The target is the RNA polymerase ECF-type sigma factor from Marinicella sp. NBU2979.

Target sequence: MKSEKVYIEYLLLKAQAGNAQAGEDLMSILNAKIKAFALKLLGGSEAVDDCVQESLLKVYQRMNQLRQVKAVHAWIYRIVYSTCMDHIRKNPTTVNEAIEASEDLSDFERQLDIKAAIAALPKGQQVIIYLFYYEGFNVAEVAEILAKPAGTIKYLLFTARDQIKSKLNQN

Starting antibody Fv, with VH and VL each numbered sequentially: VH: EVKLVESEGGLVQPGSSMKFSCTASGFTFSDYTMAWVRQVPGKGLEWVANITALLGRADYLDSLKSRFIISRDNAKNILYLQMSSLKSEDTATYYCAREDTETDVLYWGQGTTLTVSS VL: DIVMTQSQKFMSTSVGDRVSVTCKASQNIGPFLAWYQQKPGQSPKALIYSASSRLSGVPDRFTGSGSGTDFTLTINNVQSEDLAYFCQQYYTTKLTFGGGTKLEIK

Backbone model:
């Protein structure tokens, strides 16, 4: 995960310098990450593929405007989030559920208990948990991605952790 | 010590343009979301715009979006508000503000007064 | 937009009294509310964040309470310099403020 983030930054720098192959390699890596996040935001909605393609197009069209390469990760996830939320607003009868952030956890039975505890959270907090713990974004990055104040993200993380801890202790 | 100092205000006619600056010190300016809030005489406070730290995204009160532009110069620690097509209802004290990353509260400058009158 | 309503524009009180300033949100904002004090000719200063947490240096005679839509700032031992109080929501990045409550000290 850390090495993948550094590789994405490297590919972005090369693509901005005019390397067409680096741009293609970047889009290929981003396709999987964007799809994973779109699935978390939209669930099994048929809109996922459309949002993925729209998000990739926006990244391709706008990537030369990004001045701070280290901001690329939050910037991409912001594009995906806003694209998916725009789709939800235009199609309110296809309401999506928030992410189950525990889907890719490596610990066996403990992860299943944590997965259930996360799923019991309000949908907005599930997305925050996914971005912070699974994707490794810091509070400032999560705040930018979700367009929420940073102190609000800290508060929602803190309360989500208390609720998860409480649910796990009831086992 | 956090310090925010707005540029001098003024009296302008309707339809004019004006630019406020806000010089920041006592903190790492580039780490903070910055905002403009105005106080209309006899009315409450009204958030005008903000500009985020990481991505530099601007957002505005919907009624002002077509006429006001927020920007920042992180090298100079200056926040700007460019106002165009000014109207009498834009008469207010304008405050530069910093959003705290722990508490989300605003830390306010001393304010600068804009009067739009014929 | 989230409308913040302070129904009492003016409140009469005396030095030493206990006063409650109320604020109502047009929708559930959880605890994402701040209180500010403003003296004439000065900029607002934050007192409370997260509905009930005092900022550093704020006297304990200021107490915030509430969550959701109904919020209260309680001021114990009112002093002659206590003037105007505003609530502010930060549930969204598009901030909105209450109209303010001015204490009239008699």
């Amino acid at each position: 995960m850390k090495s993948e983030k550094v590789y994405i930054e490297y590919l972005l720098l090369k693509a901005q310098a005019g390397n067409a192959q680096a741009g293609e390699d970047l889009m290929s890596i981003l396709n999987a990450k964007i799809k994973a996040f779109a699935l978390k935001l939209l669930g099994g909605s048929e809109a996922v593929d459309d949002c993925v393609q729209e998000s990739l197009l926006k990244v391709y069209q706008r990537m030369n405007q990004l001045r701070q390469v280290k901001a690329v990760h939050a910037w991409i996830y912001r594009i995906v989030y806003s694209t998916c939320m725009d789709h939800i607003r235009k199609n309110p009868t296809t309401v999506n559920e928030a992410i189950e952030a525990s889907e890719d956890l490596s610990d066996f039975e403990r992860q299943l208990d944590i997965k259930a505890a996360i799923a019991a959270l309000p949908k907005g907090q599930q997305v925050i948990i996914y971005l912070f713990y699974y994707e490794g974004f810091n509070v400032a990055e999560v705040a930018e991605i979700l367009a929420k104040p940073a102190g609000t993200i800290k508060y929602l993380l803190f309360t989500a952790r208390d609720q998860i801890k409480s649910k796990l202790n009831q086992n | 010590e956090v310090k925010l100092v707005e540029s001098e205000g003024g009296l302008v006619q309707p339809g004019s343009s004006m630019k406020f600056s806000c010089t920041a010190s006592g903190f790492t300016f580039s780490d903070y979301t910055m905002a403009w809030v105005r106080q209309v005489p006899g009315k409450g406070l009204e958030w005008v715009a903000n500009i985020t730290a990481l991505l530099g995204r601007a957002d505005y009160l919907d009624s002002l979006k077509s006429r006001f532009i927020i920007s920042r110069d992180n090298a100079k620690n200056i926040l700007y508000l460019q106002m165009s097509s000014l109207k009498s209802e834009d008469t207010a004290t304008y405050y530069c503000a910093r959003e705290d990353t722990e508490t989300d509260v605003l830390y306010w400058g001393q304010g600068t007064t804009l009067t739009v009158s014929s | 937009d989230i409308v913040m309503t302070q129904s009492q524009k003016f409140m009469s009180t005396s030095v030493g009294d206990r006063v409650s300033v109320t604020c109502k949100a047009s929708q559930n904002i959880g605890p994402f509310l701040a209180w500010y004090q403003q003296k004439p000719g000065q900029s607002p200063k934050a007192l409370i964040y997260s509905a009930s947490s005092r900022l550093s240096g704020v006297p304990d005679r200021f107490t915030g309470s509430g969550s959701g839509t109904d919020f209260t700032l309680t001021i114990n031992n009112v002093q002659s310099e206590d003037l105007a109080y505003f609530c502010q929501q930060y549930y969204t990045t598009k901030l909105t403020f209450g109209g303010g409550t001015k204490l009239e000290i008699k």

All structures and binding effects here are computed estimates, and none has been tested in the lab.

Q: What does VL Tyr91Phe do to the starting design?

A: The predicted effect is strongly negative, so the starting design remains the parent, the best so far. VL Tyr91, in CDR-L3, only grazes target Lys148 and Pro149, yet without its hydroxyl the model finds no reliable binding pose. Such faint contacts do not explain the loss.

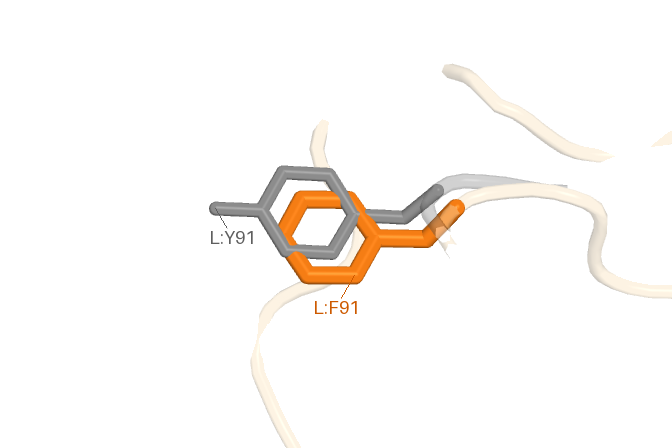
VL Tyr91Phe, with the old side chain gray and the new one orange; target residues, blue in these close-ups, are too distant to appear here. Here and below, any dashes link polar atoms that lie close in one sampled model; only those that persist from model to model count as bonds in the text.

Q: How do VH Asp104Thr and VL Pro31Asp fare together?

A: Their predicted effect is strongly negative, and the parent stays. VH Asp104, in CDR-H3, hydrogen-bonds to target Thr152 and the backbone of Gly151 and Thr152, while VL Pro31, in CDR-L1, rests against target Tyr155. The variant has no dependable pose. Threonine may be a poor stand-in for the carboxylate, or aspartate a poor neighbor for the ring.

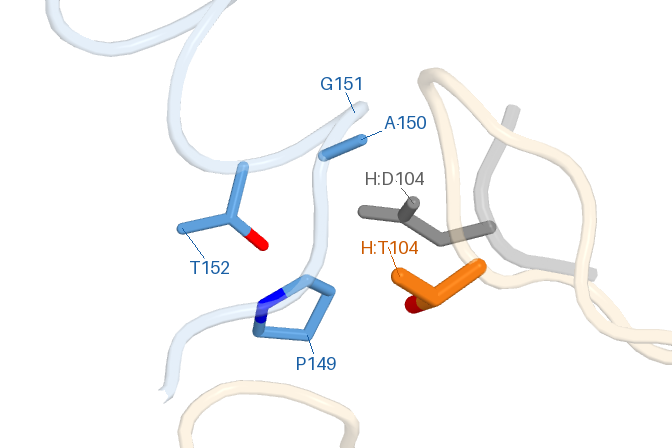
VH Asp104Thr by target Pro149, Gly151 and Thr152, with the variant overlaid on the parent's pose.

Q: What happens with VH Leu55Tyr?

A: This change has a large negative predicted effect and is dropped. VH Leu55, in CDR-H2, nestles among target Trp75, Arg78 and Glu144, all on helices. With tyrosine the complex cannot be modeled confidently, perhaps because a long, rigid ring does not fit that space.

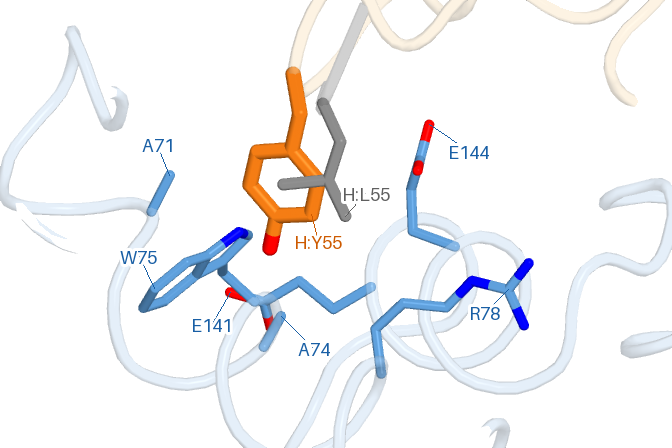
VH Leu55Tyr among target Trp75, Arg78 and Glu144.

Q: What about VH Glu102Gly with VL Phe32Pro, Ser50Met and Thr92Arg?

A: The predicted effect is sharply negative, leaving the parent in place. VH Glu102 forms a salt bridge with target Lys154, and VL Phe32 lies against target Thr152, Tyr155 and Leu156. VL Ser50 and Thr92 merely brush the target. No trustworthy pose emerges, and although losing the charge or the ring could matter, the round isolates neither.

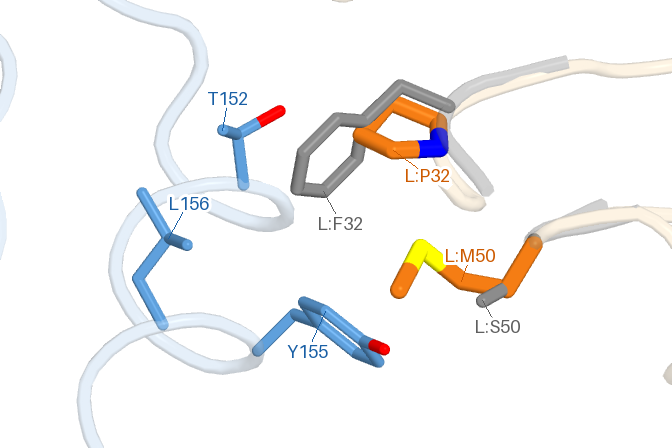
VL Phe32Pro and Ser50Met near target Thr152, Tyr155 and Leu156, overlaid on the parent's pose.

Q: How does the design respond to VH Thr52Gly, Leu55Ile and Glu102Asp plus VL Phe32Asp?

A: Together they have a strongly negative predicted effect and are discarded. Glycine removes the hydroxyl with which VH Thr52 can hydrogen-bond to target Glu144, and VL Asp32 puts a charge where a ring met target Tyr155 and Leu156. The other changes are chemically milder, but with no credible pose, blame cannot be assigned.

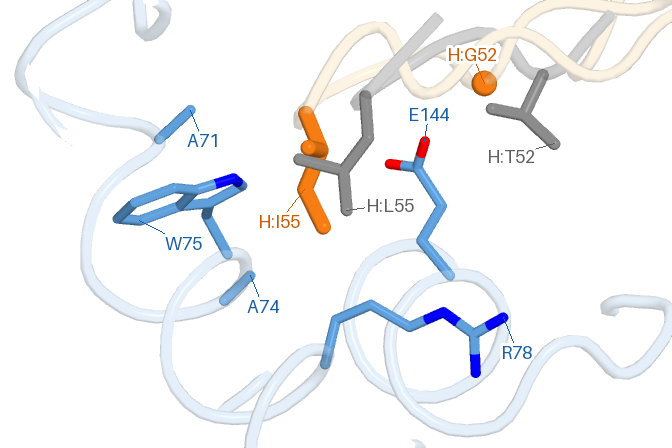
VH Leu55Ile and Thr52Gly near target Trp75, Arg78 and Glu144.

Q: What comes of VL Thr93His?

A: The predicted effect is about neutral, so the parent keeps threonine. This CDR-L3 residue sits against target loop residues Lys148 and Pro149. Histidine instead touches neighboring Ala147 and hydrogen-bonds to its backbone, apparently an even trade.

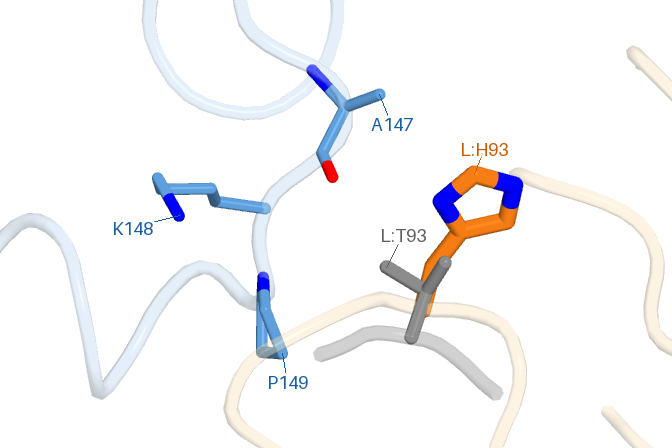
VL Thr93His beside target Ala147, Lys148 and Pro149.

Q: And VH Arg57Phe?

A: The predicted effect is positive, and this variant becomes the parent. VH Arg57, in CDR-H2, presses its positive charge close to target Arg78. Phenylalanine keeps that contact and adds target Trp75. The gain plausibly comes from replacing repulsion with an uncharged ring that suits both arginine and tryptophan.

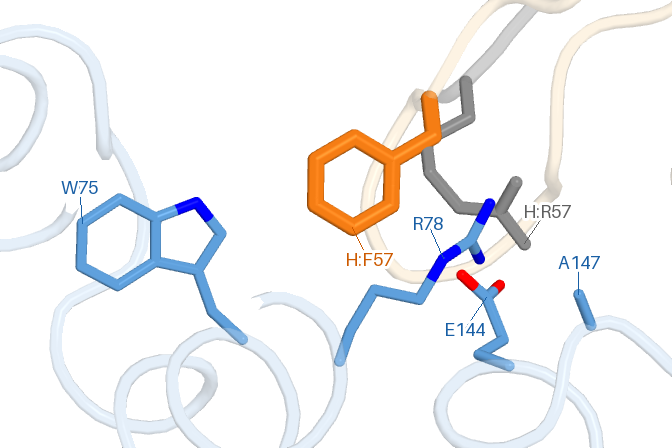
VH Arg57Phe next to target Trp75 and Arg78.

Q: What follows from VH Glu102Asp and Asp104Asn?

A: The pair is set aside, with a strongly negative predicted effect. Shortening VH Glu102 may put target Lys154 out of reach. Asparagine removes the charge of VH Asp104, which could weaken its hydrogen bonds at target Gly151 and Thr152. The pose is too uncertain to test either idea.

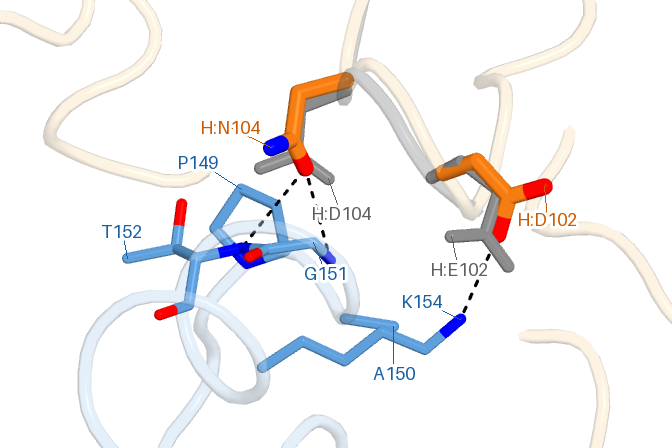
VH Asp104Asn and Glu102Asp near target Gly151, Thr152 and Lys154.

Q: Where do VH Ala53Ser and VL Tyr91Phe lead?

A: To a large negative predicted effect, so the parent is retained. VH Ala53 makes a backbone hydrogen bond to target Glu144, and VL Tyr91 has a backbone-mediated one with target Lys148. The variant gives no reliable pose. VL Tyr91Phe did that alone in the first round, so the serine need not be responsible.

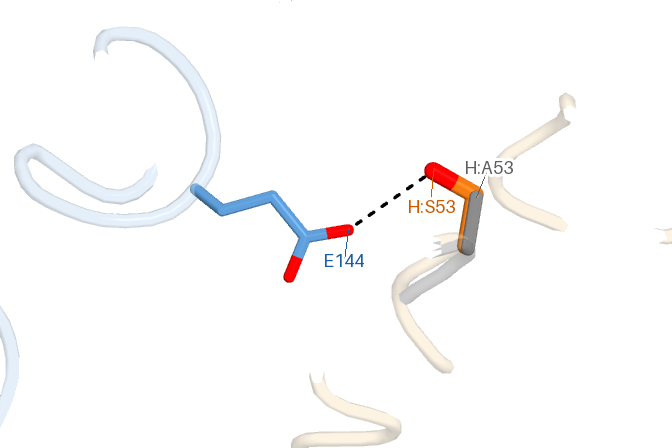
VH Ala53Ser beside target Glu144.

Q: What does VL Phe32Met do on its own?

A: Its predicted effect is negative, and it is not adopted in this round. Methionine still meets target Thr152 and Tyr155, but trades Leu156 for Gly151. VL Tyr90 gains a backbone hydrogen bond with target Thr152, while VH Thr101 loses one with Gly151 and VH Asp104 loses its packing against Pro149 and Gly151. In this parent, the cost may lie partly in unsettling CDR-H3.

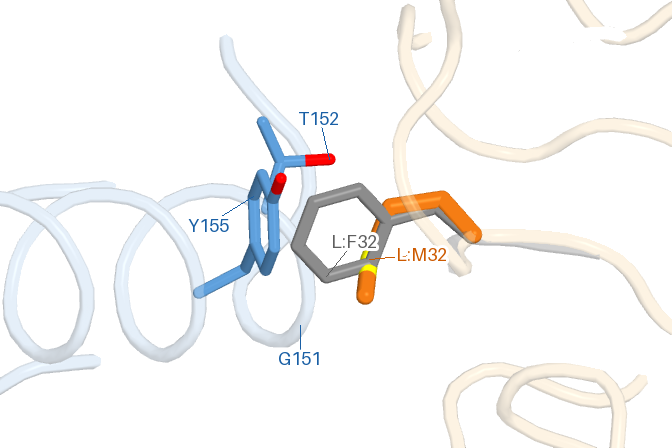
VL Phe32Met by target Gly151, Thr152 and Tyr155, with the old binder overlaid on the new pose.

Q: How do VH Leu55Ile and Glu99Ile work out?

A: The predicted effect is positive, and both pass into the new parent. VH Ile55 keeps leucine's contacts with target Ala74, Trp75 and Glu144 and adds Arg78, though VH Phe57 loses touch with Trp75. VH Glu99 only skims target Pro149, and its replacement makes no lasting contact. A better fit at VH 55 or the removal of a charge at VH 99 could explain the gain.

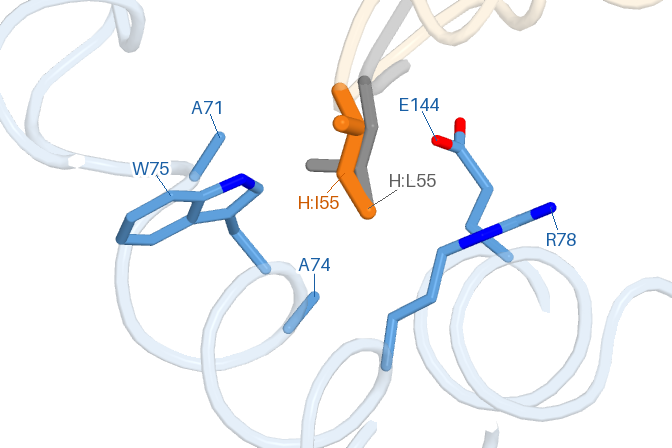
VH Leu55Ile among target Ala74, Trp75, Arg78 and Glu144.

Q: What is the result of VH Gly56Asp with VL Phe32Met, Tyr90Met and Thr92Asn?

A: This set has a positive predicted effect and becomes the parent. VL Asn92 gains a hydrogen bond to target Lys148, and VL Met90 exchanges contact with Pro149 for a backbone hydrogen bond with Thr152. VL Met32 keeps target Thr152 and Tyr155 but gives up Leu156. VH Asp56 has no stable contact.

Elsewhere, VH Asp59 and Asp62 form salt bridges with target Arg78 and Arg89, respectively, and VL Tyr91 settles against Thr152. VH Glu102 loses target Lys154, and VH Thr101 its bond to Gly151. The interface seems to shift as a whole, which may be why VL Phe32Met, unfavorable alone, is accommodated here.

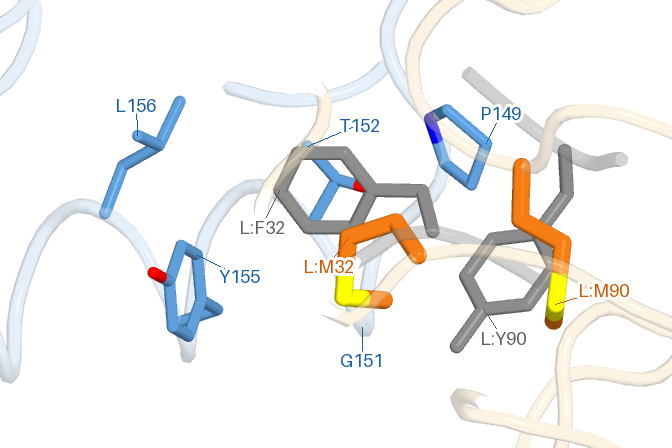
VL Phe32Met and Tyr90Met near target Pro149, Thr152, Tyr155 and Leu156.

Q: What happens with VH Ile55Val and Thr101Ser?

A: The predicted effect is strongly negative, and neither is kept. Valine holds on to target Trp75 but loses Ala74, Arg78 and Glu144, including the backbone hydrogen bond. VH Leu54 also leaves target Ala140, and the VH Asp62 salt bridge breaks. VH 101 brushes target Ala150 either way, so an underfilled site at VH 55 is the likelier cause.

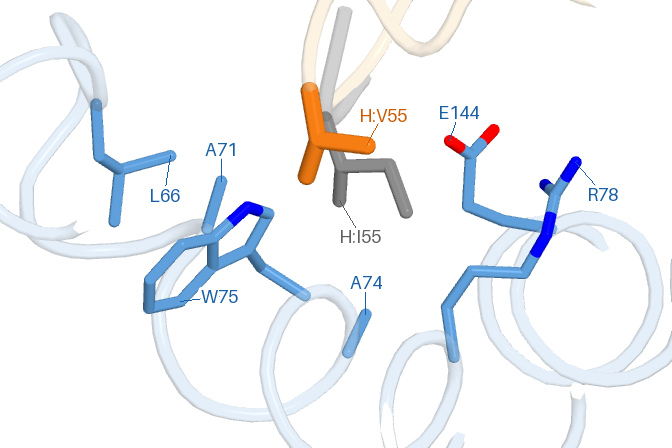
VH Ile55Val among target Ala74, Trp75, Arg78 and Glu144.

Q: How about VH Thr52His and Phe57Glu?

A: Here the predicted effect is strongly negative, and the parent stands. VH His52 hydrogen-bonds to target Arg78 instead of Glu144. VH Glu57 leaves Arg78 for a hydrogen bond to target Trp75 and a salt bridge with target Arg62, while VH Asp62 loses target Arg89. The new polar contacts apparently cannot replace the old arrangement.

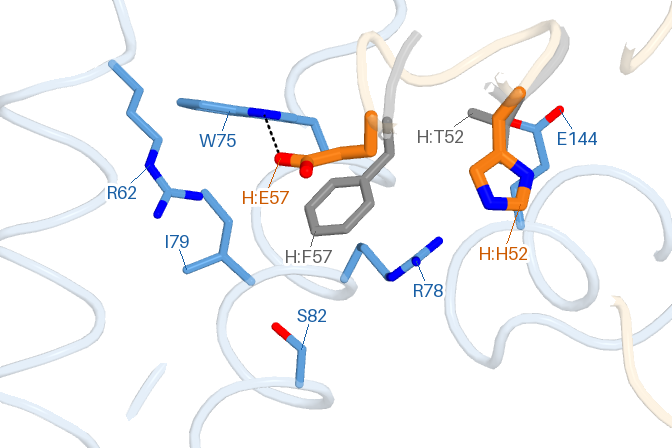
VH Phe57Glu and Thr52His near target Arg62, Trp75, Arg78 and Glu144.

Q: What do VH Phe57Met and VL Pro31Phe bring?

A: They bring a large negative predicted effect and are left behind. Both keep their partners, target Arg78 and Tyr155 respectively, so direct contacts explain little. VL Tyr91 gains a backbone hydrogen bond with target Thr152, but VL Thr93 loses one with Ala147, and the VH Asp62 salt bridge disappears, suggesting a wider shift.

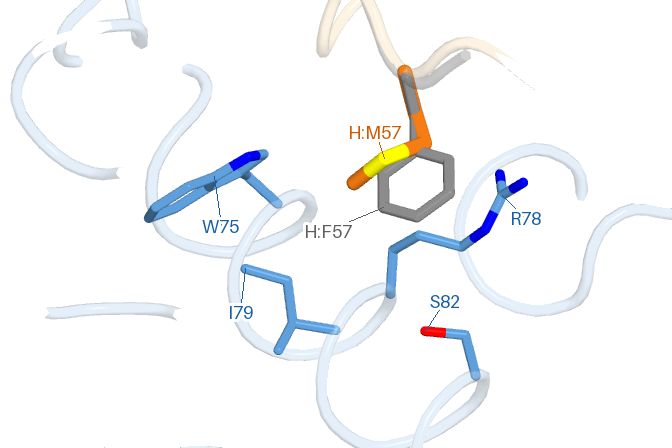
VH Phe57Met near target Trp75 and Arg78.

Q: How does VH Ala53Leu fare alongside VL Gly30Arg, Pro31Ala and Tyr91Pro?

A: The predicted effect is heavily negative, so the parent carries on. VH Ala53 bonds through its backbone to target Glu144, VL Gly30 and Pro31 border target Tyr155, and VL Tyr91 lies against Thr152 and Leu156. No convincing pose remains. Changing glycine and proline positions may reshape the light-chain loops, but no single cause is isolated.

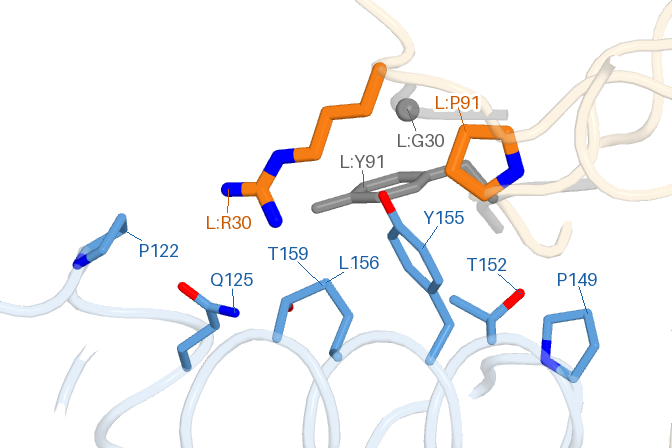
VL Tyr91Pro and Gly30Arg near target Thr152, Tyr155 and Leu156.

Q: What is the outcome of VH Thr52Phe and Asp59Val?

A: With a strongly negative predicted effect, they do not replace the parent. VH Phe52 touches target Glu144 and Ala147 but cannot supply threonine's hydrogen bond. VH Val59 gives up the salt bridge to target Arg78, and VH Asp62 loses Arg89 too. Nonpolar side chains seem poor substitutes beside these charged partners.

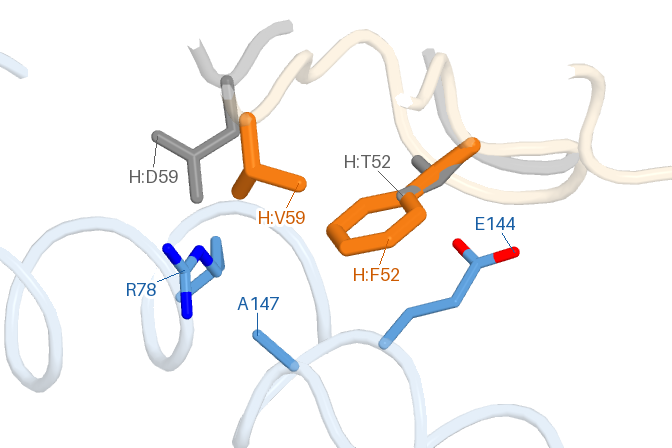
VH Thr52Phe and Asp59Val near target Arg78, Glu144 and Ala147.

The best design overall comes from round 12, and its predicted binding is far better than the start's, with a confidently modeled interface. It carries VH Leu55Ile, Gly56Asp, Arg57Phe and Glu99Ile, and VL Phe32Met, Tyr90Met and Thr92Asn.

Final sequence: VH: EVKLVESEGGLVQPGSSMKFSCTASGFTFSDYTMAWVRQVPGKGLEWVANITALIDFADYLDSLKSRFIISRDNAKNILYLQMSSLKSEDTATYYCARIDTETDVLYWGQGTTLTVSS VL: DIVMTQSQKFMSTSVGDRVSVTCKASQNIGPMLAWYQQKPGQSPKALIYSASSRLSGVPDRFTGSGSGTDFTLTINNVQSEDLAYFCQQMYNTKLTFGGGTKLEIK

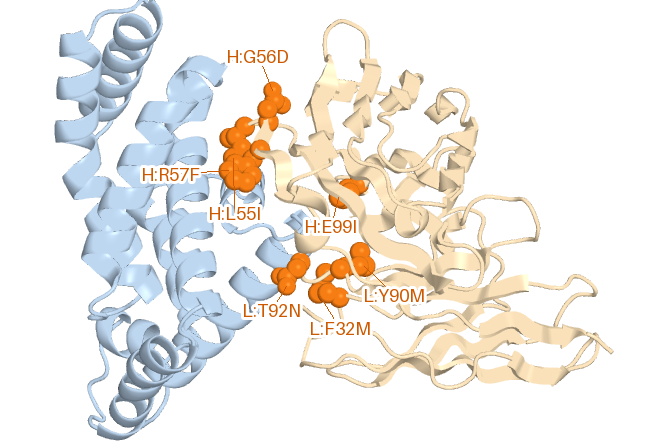
The final complex, with the target pale blue, the binder pale orange and side chains that differ from the start as orange spheres.

So what does this target want? Around its Trp75, Arg78 and Glu144, the predictions favor a small hydrogen-bonding side chain at VH 52, an aliphatic one the size of isoleucine or leucine at VH 55, and an uncharged ring at VH 57. Backbone hydrogen bonds from VH 53 to 55 also hold target Glu144, while aspartates at VH 59 and 62 complement target Arg78 and Arg89.

From target Ala147 to Leu156, the favored design keeps VH Asp104 at the Gly151 backbone, polar VL Asn92 and Thr93 along the loop, and VL Pro31, Met32 and Tyr91 against the helix. The methionine is supported only in combination with its companion changes.

The predictions argue against a positive charge at VH 57, tyrosine at VH 55 and removing the hydroxyl of VL Tyr91. On weaker evidence from combined changes, they also disfavor shrinking VH 55 or replacing VH Thr52, Asp59 or Asp104.